# Changes to a minibinder against a DUF3168 protein

The target is a DUF3168 domain-containing protein from Hyphomicrobiales.

Target sequence: MTNLATRDAVKALVAALQSDTALGAFTITDRPARPSALPHIRVGPVSEEPWSTGTSNGAKLSVSLALTSRSGSFSLLVDAADAIAALLETPLTITAATSVVQRLTTTRFAHEPSGNLERATLSVALLIDLGDAP

Starting binder sequence: SIFVEIKLPKKDEDPELNEIYKEEVINLVLRYKKKIHNVYIEFGDKELKIYKEGDFIVAKLKLANGKEKAVSGSINDEKALRKKLEKLWDELLQ

A model of the two together, with the target as the first chain:
Amino acid sequence: MTNLATRDAVKALVAALQSDTALGAFTITDRPARPSALPHIRVGPVSEEPWSTGTSNGAKLSVSLALTSRSGSFSLLVDAADAIAALLETPLTITAATSVVQRLTTTRFAHEPSGNLERATLSVALLIDLGDAP
Amino acid sequence: SIFVEIKLPKKDEDPELNEIYKEEVINLVLRYKKKIHNVYIEFGDKELKIYKEGDFIVAKLKLANGKEKAVSGSINDEKALRKKLEKLWDELLQ
Repeated sequence: MTNLATRDAVKALVAALQSDTALGAFTITDRPARPSALPHIRVGPVSEEPWSTGTSNGAKLSVSLALTSRSGSFSLLVDAADAIAALLETPLTITAATSVVQRLTTTRFAHEPSGNLERATLSVALLIDLGDAP
Repeated sequence: SIFVEIKLPKKDEDPELNEIYKEEVINLVLRYKKKIHNVYIEFGDKELKIYKEGDFIVAKLKLANGKEKAVSGSINDEKALRKKLEKLWDELLQ
């Protein structure tokens, strides 16, 4: 288990999100949204656990996606969540690793009355195979 | 699993937005009827909870005085379920 696996998996997820035409309205970063950058997807935080089989080393990742838009566009976040679920049906291209499982596990929708913001928080589970166990 | 948490604007602040959220949340509940875990809507001192129980969607409205009102509808009869949810949501906004 290394920081490189997490970094490369996050990088691959960001690249997939940025290239998806259904998500073209969103600014996608690994940082909190700025007010002028909405609608926005924040990738992170990520939690990582080691995982291995008798033949390979791997990692279990839980990646948070925070989707934010201005009020009156709640359906925008619903459509985005569905687009992300569909995107995860195709394995991510991760440098020096294989994504074995990609699944959207939970989706939470919320309205923030302060600032009139719509929010969706998605949890993505990734099971990453890093190759042969020593 | 689908979770929703919405704090609606106060009655006089944006009544049109409250009606928009009624339509959008009910559409979301019907769209994800098999995946709904917990929907929580807050309006002033009142709250509306929507959740799945087997093949039924249950909605409970808790009034400011603490009294509760509940409806339930089969996920297999979306027309009836929608009307029950709409009626209870209208009572939330009163």

Nothing here rests on binding measurements; every structure and outcome is a computed prediction.

1. Do I6T and E24L together compromise binding relative to the starting binder, the first parent?

Prediction: Yes, predicted binding suffers greatly. In the parent, Ile6 on the first strand and Glu24 on the first helix both lie against target Phe74. The candidate cannot be placed reliably on the target. A smaller, more polar threonine may cover that ring poorly, but either change could be responsible. The parent stays.

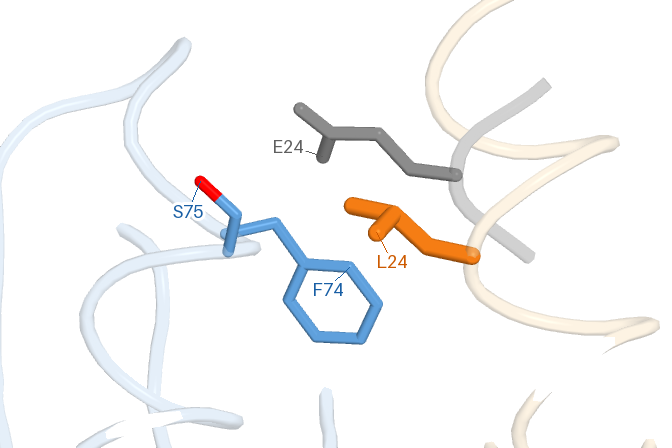
E24L near target Phe74 and Ser75, with the old side chain gray, the new one orange and target residues blue. In every panel, a dashed line is a polar contact in that particular model; the discussion ignores those that don't recur across predictions.

2. Is binding tighter or looser after E5D and L28E?

Prediction: Looser in the model, so neither change is kept. The parent's strand residue Glu5 makes backbone hydrogen bonds with target Phe109 and His111, while its helix residue Leu28 rests on target Phe74, Val78 and Phe109. A charge in that nonpolar patch is a plausible cause, though the changes come together and the candidate's pose is uncertain.

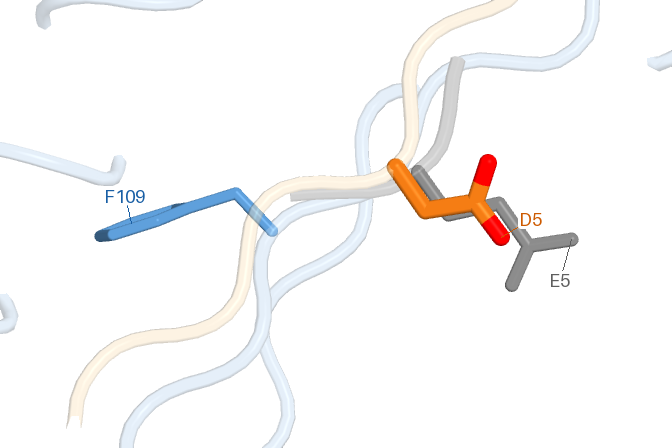
E5D beside target Phe109.

3. Do F3L and L17M hurt or help binding to the target?

Prediction: Neither; computed binding is similar, and the parent stays. On the binder's strand, Leu3 keeps the backbone bonds to target Thr107 and Phe109 and the contact with Arg108, but leaves Thr106. Binder helix position 17 only grazes the target with either side chain. Binder Glu5 gains a salt bridge to target Arg108, while binder Tyr21 loses its hydrogen bond to target Ser71.

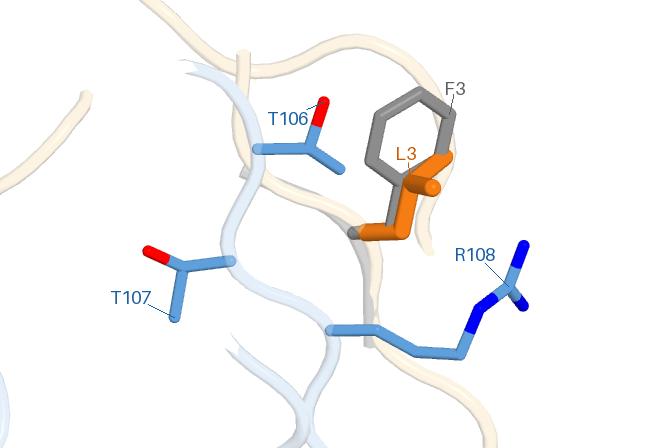
F3L with target Thr106, Thr107 and Arg108.

4. Would K7M likely compromise the binder's hold on the target?

Prediction: Unlikely; the expected hold is about the same. Like lysine, methionine at this strand position lies against target Pro113, presumably because both offer a long aliphatic stretch. It adds a backbone bond to target His111, while binder Tyr21 loses its bond to target Ser71. The change is not kept.

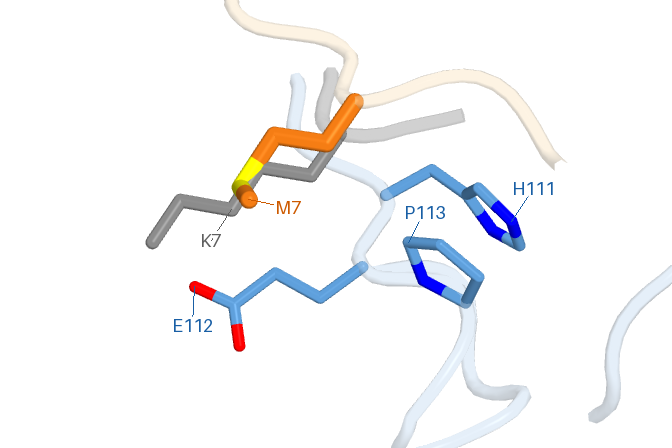
K7M with target His111, Glu112 and Pro113.

5. Would dropping I2T from the panel mean missing a better binder?

Prediction: No, it is predicted to bind much like the parent, which stays. Binder strand residue Ile2 touches target Thr107 and Phe109; threonine keeps the Phe109 contact and uses its hydroxyl to bond with Thr107, apparently an even trade. Binder Glu24 gains a hydrogen bond to target Ser73 as binder Tyr21 loses that to target Ser71.

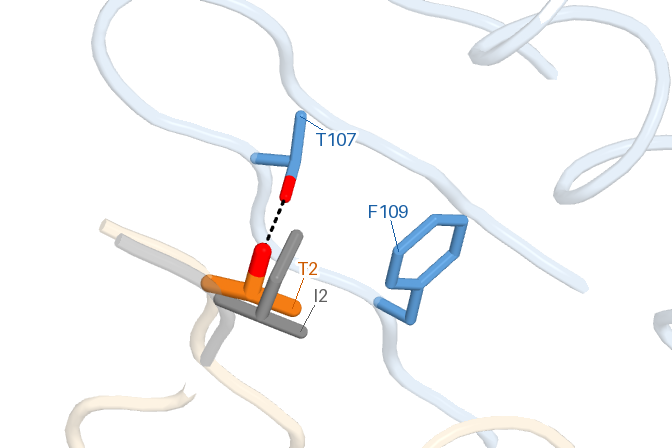
I2T beside target Thr107 and Phe109.

6. After F3Y, does the binder attach better than before?

Prediction: No, modelled attachment is about as before. Tyrosine reproduces phenylalanine's packing against target Thr106 and Arg108 and its backbone pairing, and the extra hydroxyl finds no target partner. Binder Tyr21 loses its bond to target Ser71 and its packing with Glu118. The parent stays.

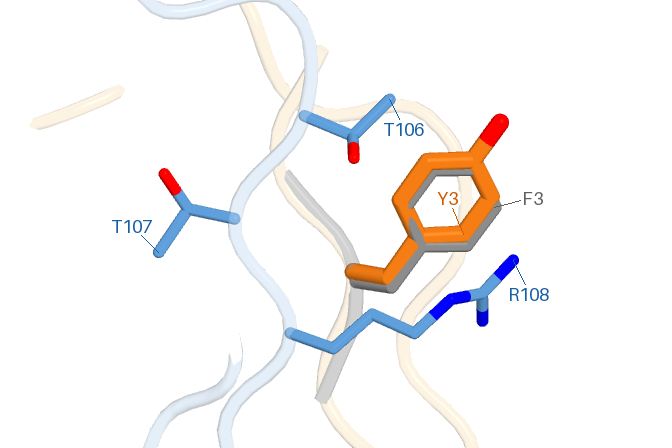
F3Y with target Thr106, Thr107 and Arg108.

7. Does F3A compromise binding relative to the parent?

Prediction: No, predicted binding roughly matches the parent's. Removing the ring costs the contact with target Thr106, yet alanine still touches target Arg108 and bonds through its backbone with Thr107 and Phe109. In this pose, binder position 3 seems to contribute mainly through strand pairing, which needs no large side chain. The change is not kept.

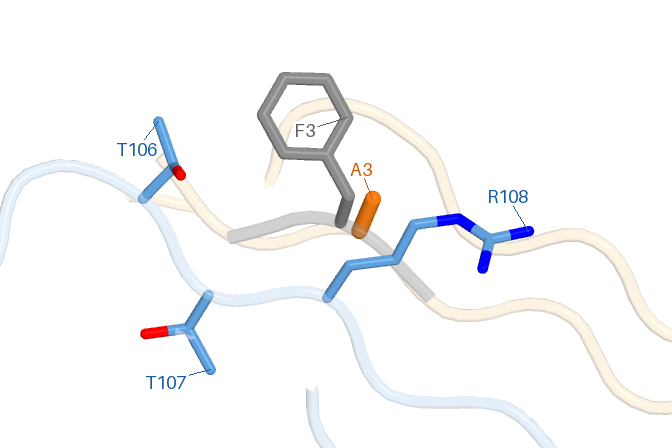
F3A with target Thr106, Thr107 and Arg108.

8. Is binding tighter or looser after I6S and K7R?

Prediction: Looser in the model, and the parent stays. On the binder's strand, Ile6 lies against target Phe74 and His111, whereas serine only brushes His111. Binder Arg7 also keeps little of lysine's contact with target Pro113. Together with candidate 1, this suggests that position 6 needs nonpolar bulk, although neither candidate isolates it.

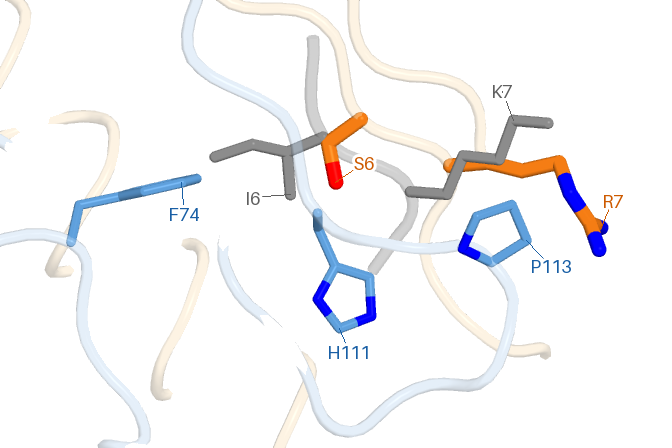
I6S and K7R with target Phe74, His111 and Pro113.

9. Do S1K and F3Y hurt or help binding?

Prediction: Neither; computed binding stays about level. Lys1, at the binder's N-terminus, keeps serine's backbone bonds to target Thr105 and Thr107, and binder Tyr3 keeps phenylalanine's contacts. Binder Glu5 loses its backbone bond to target His111 without evident cost. Neither change is carried forward.

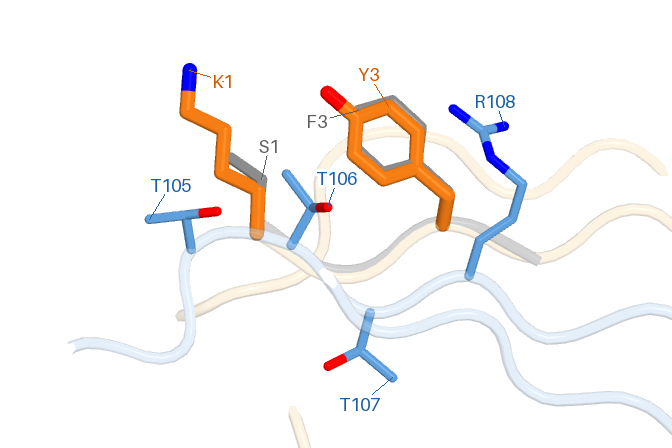
S1K and F3Y along target Thr105, Thr106, Thr107 and Arg108.

10. Would L28D likely compromise the binder's hold?

Prediction: Yes, the predicted hold weakens severely, and no dependable pose emerges. The parent's helix sets Leu28 against target Phe74, Val78 and Phe109. Aspartate is short and charged, so it probably sacrifices packing and is costly to strip of water. This lone change supports the suspicion about L28E in candidate 2. Leucine stays.

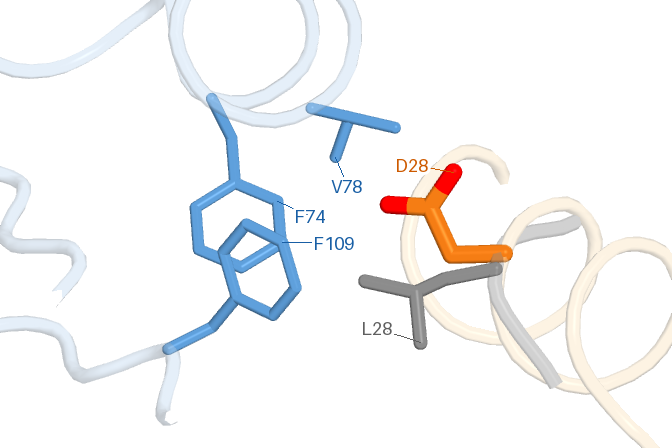
L28D, with the candidate laid onto the parent's pose, near target Phe74, Val78 and Phe109.

11. Would leaving out S1K on its own mean missing a better binder?

Prediction: No, expected binding is about the same. Serine and lysine both bond to target Thr105 and Thr107 through the backbone, which probably explains why the side chain at this terminus matters so little. The parent stays.

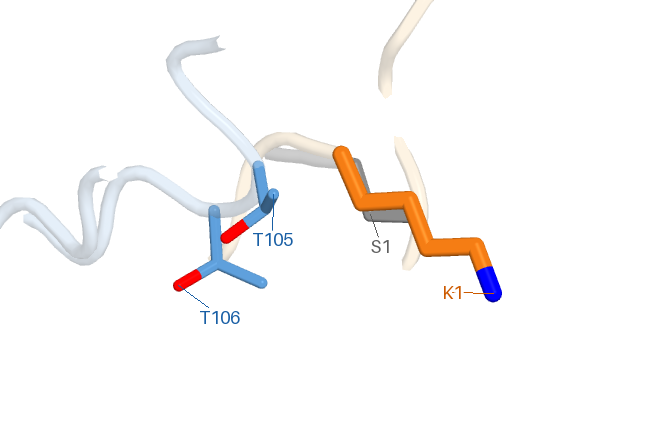
S1K beside target Thr105 and Thr106.

12. After Y21I, does the binder attach better than before?

Prediction: No, it is modelled to attach about as well. Tyr21, on the binder's helix, hydrogen bonds with target Ser71, His111 and Glu118 and lies against Phe74, His111 and Glu118. Isoleucine retains only packing with His111. The contacts do not explain why so much can be lost so cheaply. Tyrosine stays.

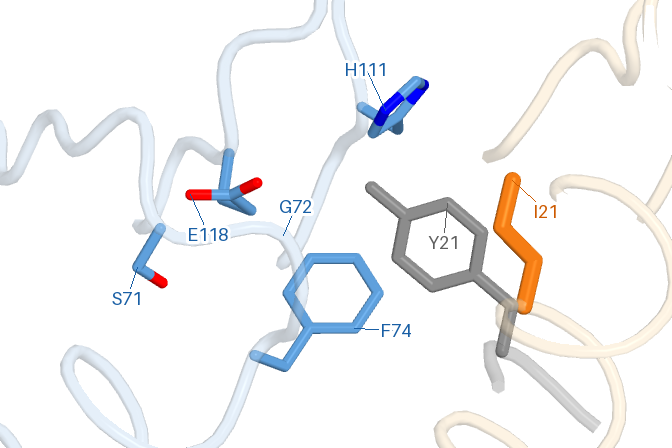
Y21I among target Ser71, Gly72, Phe74, His111 and Glu118.

13. Do E5Y and Y32N compromise binding relative to the parent?

Prediction: No, predicted binding improves, and this candidate becomes the parent. Binder Tyr5 keeps glutamate's backbone bonds to target Phe109 and His111. On the binder's helix, Tyr32 touches target Val78, Asp82 and Phe109 and hydrogen bonds with Asp82, whereas asparagine makes no lasting contact. Binder Val25 now reaches target Phe74, though other contacts lapse, including that of binder Arg31 with target Val78. The contacts offer no clear reason for the gain, and neither change can be credited alone.

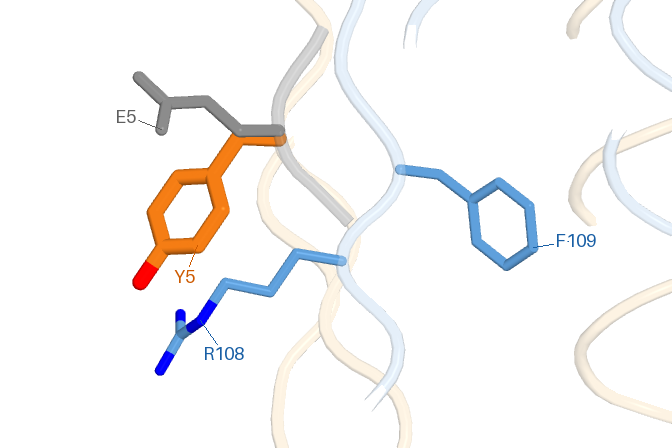
E5Y beside target Arg108 and Phe109.

14. Is binding tighter or looser after E24T?

Prediction: Tighter in the model, making this the new parent. Binder helix residue Glu24 touches target Ser73 and Phe74, hydrogen bonding to the former and to the latter's backbone. Threonine instead nestles against target Phe74, Ser75 and Val78, and the pose shifts. The binder's strand slides by two residues: its Phe3 takes over from Ser1 in pairing with target Thr105, and its Tyr5 now pairs with target Thr107 and lies against Arg108. A compact, uncharged side chain may let the helix settle in a way that favors this register.

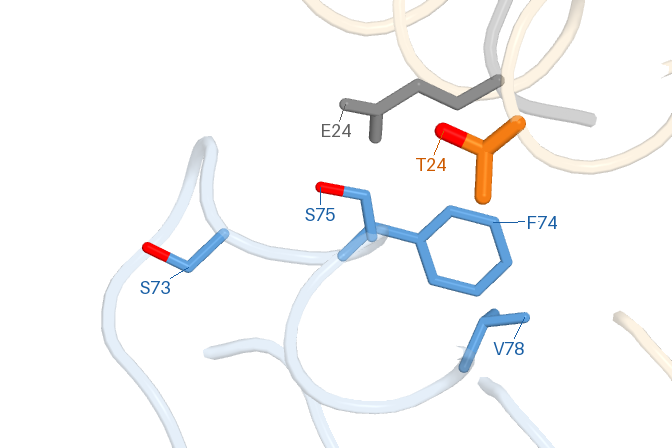
E24T with target Ser73, Phe74, Ser75 and Val78.

15. Does Y21W hurt or help binding?

Prediction: It hurts predicted binding, so tyrosine stays. In this parent, binder Tyr21 touches target Phe74 and Glu118 and hydrogen bonds with the latter. Tryptophan touches target Phe74 and His111 but loses Glu118, and the strand slips back toward its earlier register. Tyrosine may help support the shifted pose, a role it would not have had when Y21I was tolerated.

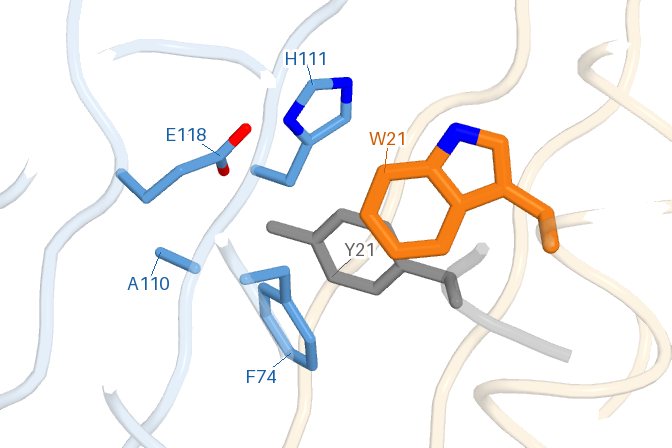
Y21W among target Phe74, Ala110, His111 and Glu118.

16. Would E13F likely compromise the binder's hold?

Prediction: Yes, the computed hold is far weaker. Glu13, in a binder loop, hydrogen bonds with target His111 and touches Pro113; phenylalanine finds no stable contact. Binder Phe3 also loses its backbone bond to target Thr105, although binder Pro9 and Tyr21 gain contacts. A bulky nonpolar ring may suit this loop poorly, but the contacts hardly explain so large a decline. The parent stays.

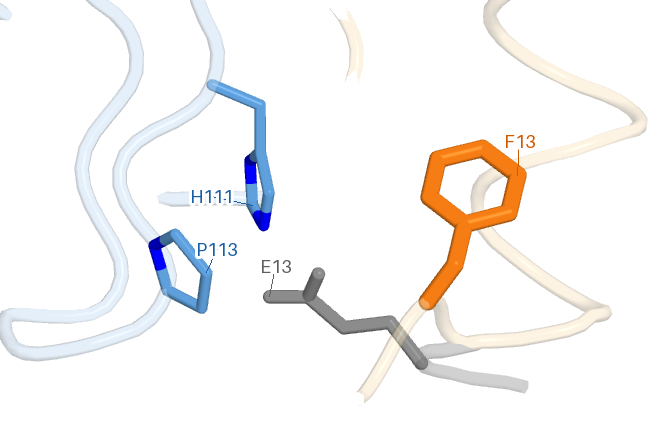
E13F near target His111 and Pro113.

17. Would dropping Y5D from the panel mean missing a better binder?

Prediction: No, predicted binding declines, and the change is dropped. Binder Tyr5 lies against target Arg108 and pairs with Thr107 and Phe109. Aspartate loses that packing and pairs with target Phe109 and His111, back in the earlier register. It forms no salt bridge with Arg108, so a broad ring alongside the arginine seems more useful here than a short acidic side chain.

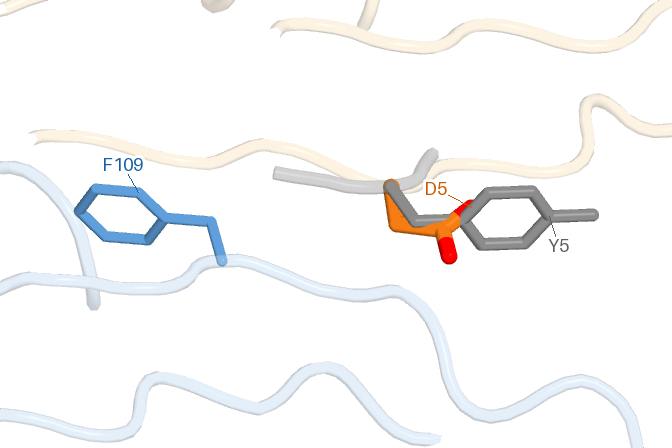
Y5D beside target Phe109, with the parent laid onto the candidate's pose.

18. After F3M, does the binder attach better than before?

Prediction: Yes, modelled attachment improves, and the candidate becomes the parent. Methionine keeps the strand's backbone bonds to target Thr105 and Thr107 and adds packing against Thr106, which phenylalanine lacks in this register. Its flexible chain may fit there better; the earlier, neutral changes at position 3 were made in the other register. Binder Glu13 loses its hydrogen bond to target His111, so losing that bond is unlikely by itself to explain candidate 16.

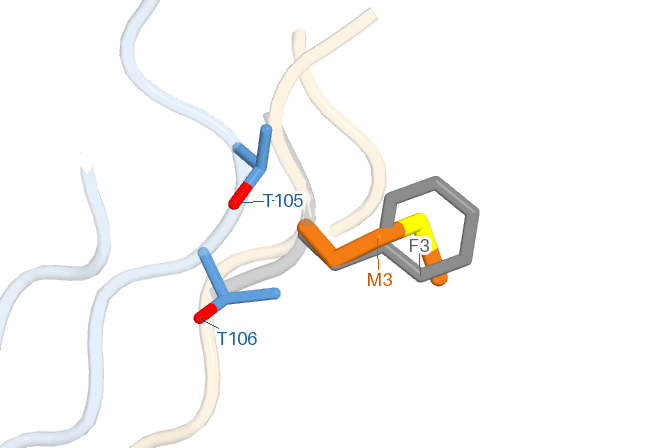
F3M beside target Thr105 and Thr106.

19. Do L17M and Y21F compromise binding relative to the parent?

Prediction: Yes, predicted binding falls sharply, and the parent stays. On the binder's helix, Leu17 rests on target His111, while methionine only skims Gly72. Binder Phe21 touches target Phe74 and His111 but, lacking a hydroxyl, loses tyrosine's hydrogen bonds to Glu118 and the His111 backbone. The strand returns toward its earlier register. As with Y21W, this suggests that tyrosine supports the shifted pose, though L17M may share the blame.

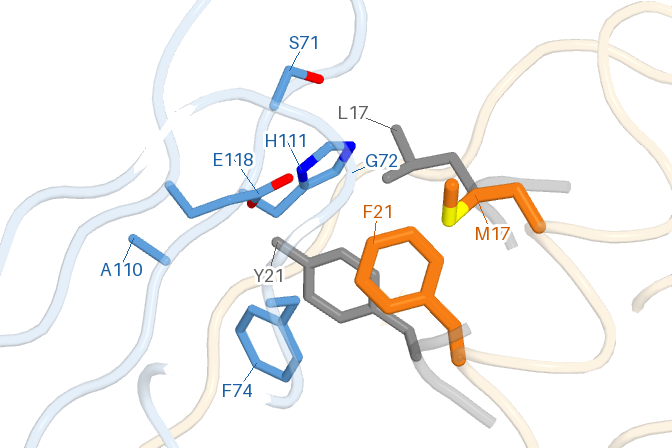
L17M and Y21F among target Ser71, Gly72, Phe74, Ala110, His111 and Glu118.

The best design overall is candidate 18, which carries F3M, E5Y, E24T and Y32N. It is predicted to bind far better than the starting binder, and its interface is modelled with confidence.

Final binder sequence: SIMVYIKLPKKDEDPELNEIYKETVINLVLRNKKKIHNVYIEFGDKELKIYKEGDFIVAKLKLANGKEKAVSGSINDEKALRKKLEKLWDELLQ

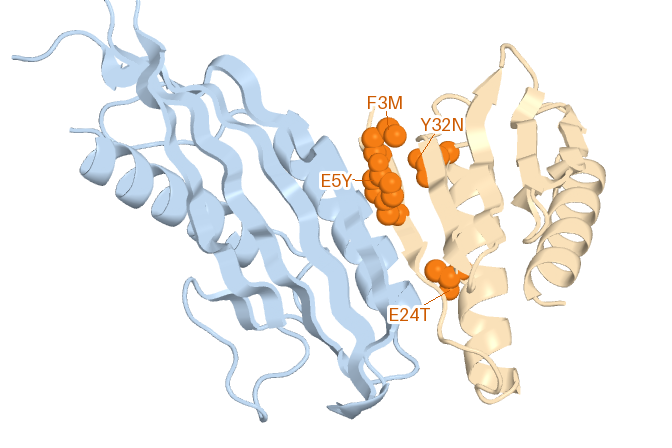
The whole final complex, with the target pale blue, the binder pale orange and side chains that differ from the start as orange spheres.

The predictions favor a binder that pairs a strand with the target's strand and lays a helix over target Phe74 and Val78. Binder positions 3, 5 and 7 supply backbone bonds to target Thr105, Thr107 and Phe109. In that register, methionine is favored at position 3, against target Thr106, and tyrosine at position 5, against target Arg108. The intervening binder residues Ile2, Val4 and Ile6 give nonpolar cover to target Leu104, Phe109 and Phe74.

On the binder's helix, the predictions favor compact threonine at 24, nonpolar leucine at 28 and, in the final pose, tyrosine at 21, whose ring meets target Phe74 and whose hydroxyl can bond with Glu118. Binder Leu17 and Val25 add packing, and binder Arg31 forms salt bridges with target Asp79 and Asp82, though none of these three is changed on its own.

The predictions disfavor an acidic residue at binder position 28, aspartate at 5, phenylalanine at 13 and tryptophan at 21. Small polar residues at 6 and phenylalanine at 21 also look unfavorable, with less certainty because they appear only alongside other changes.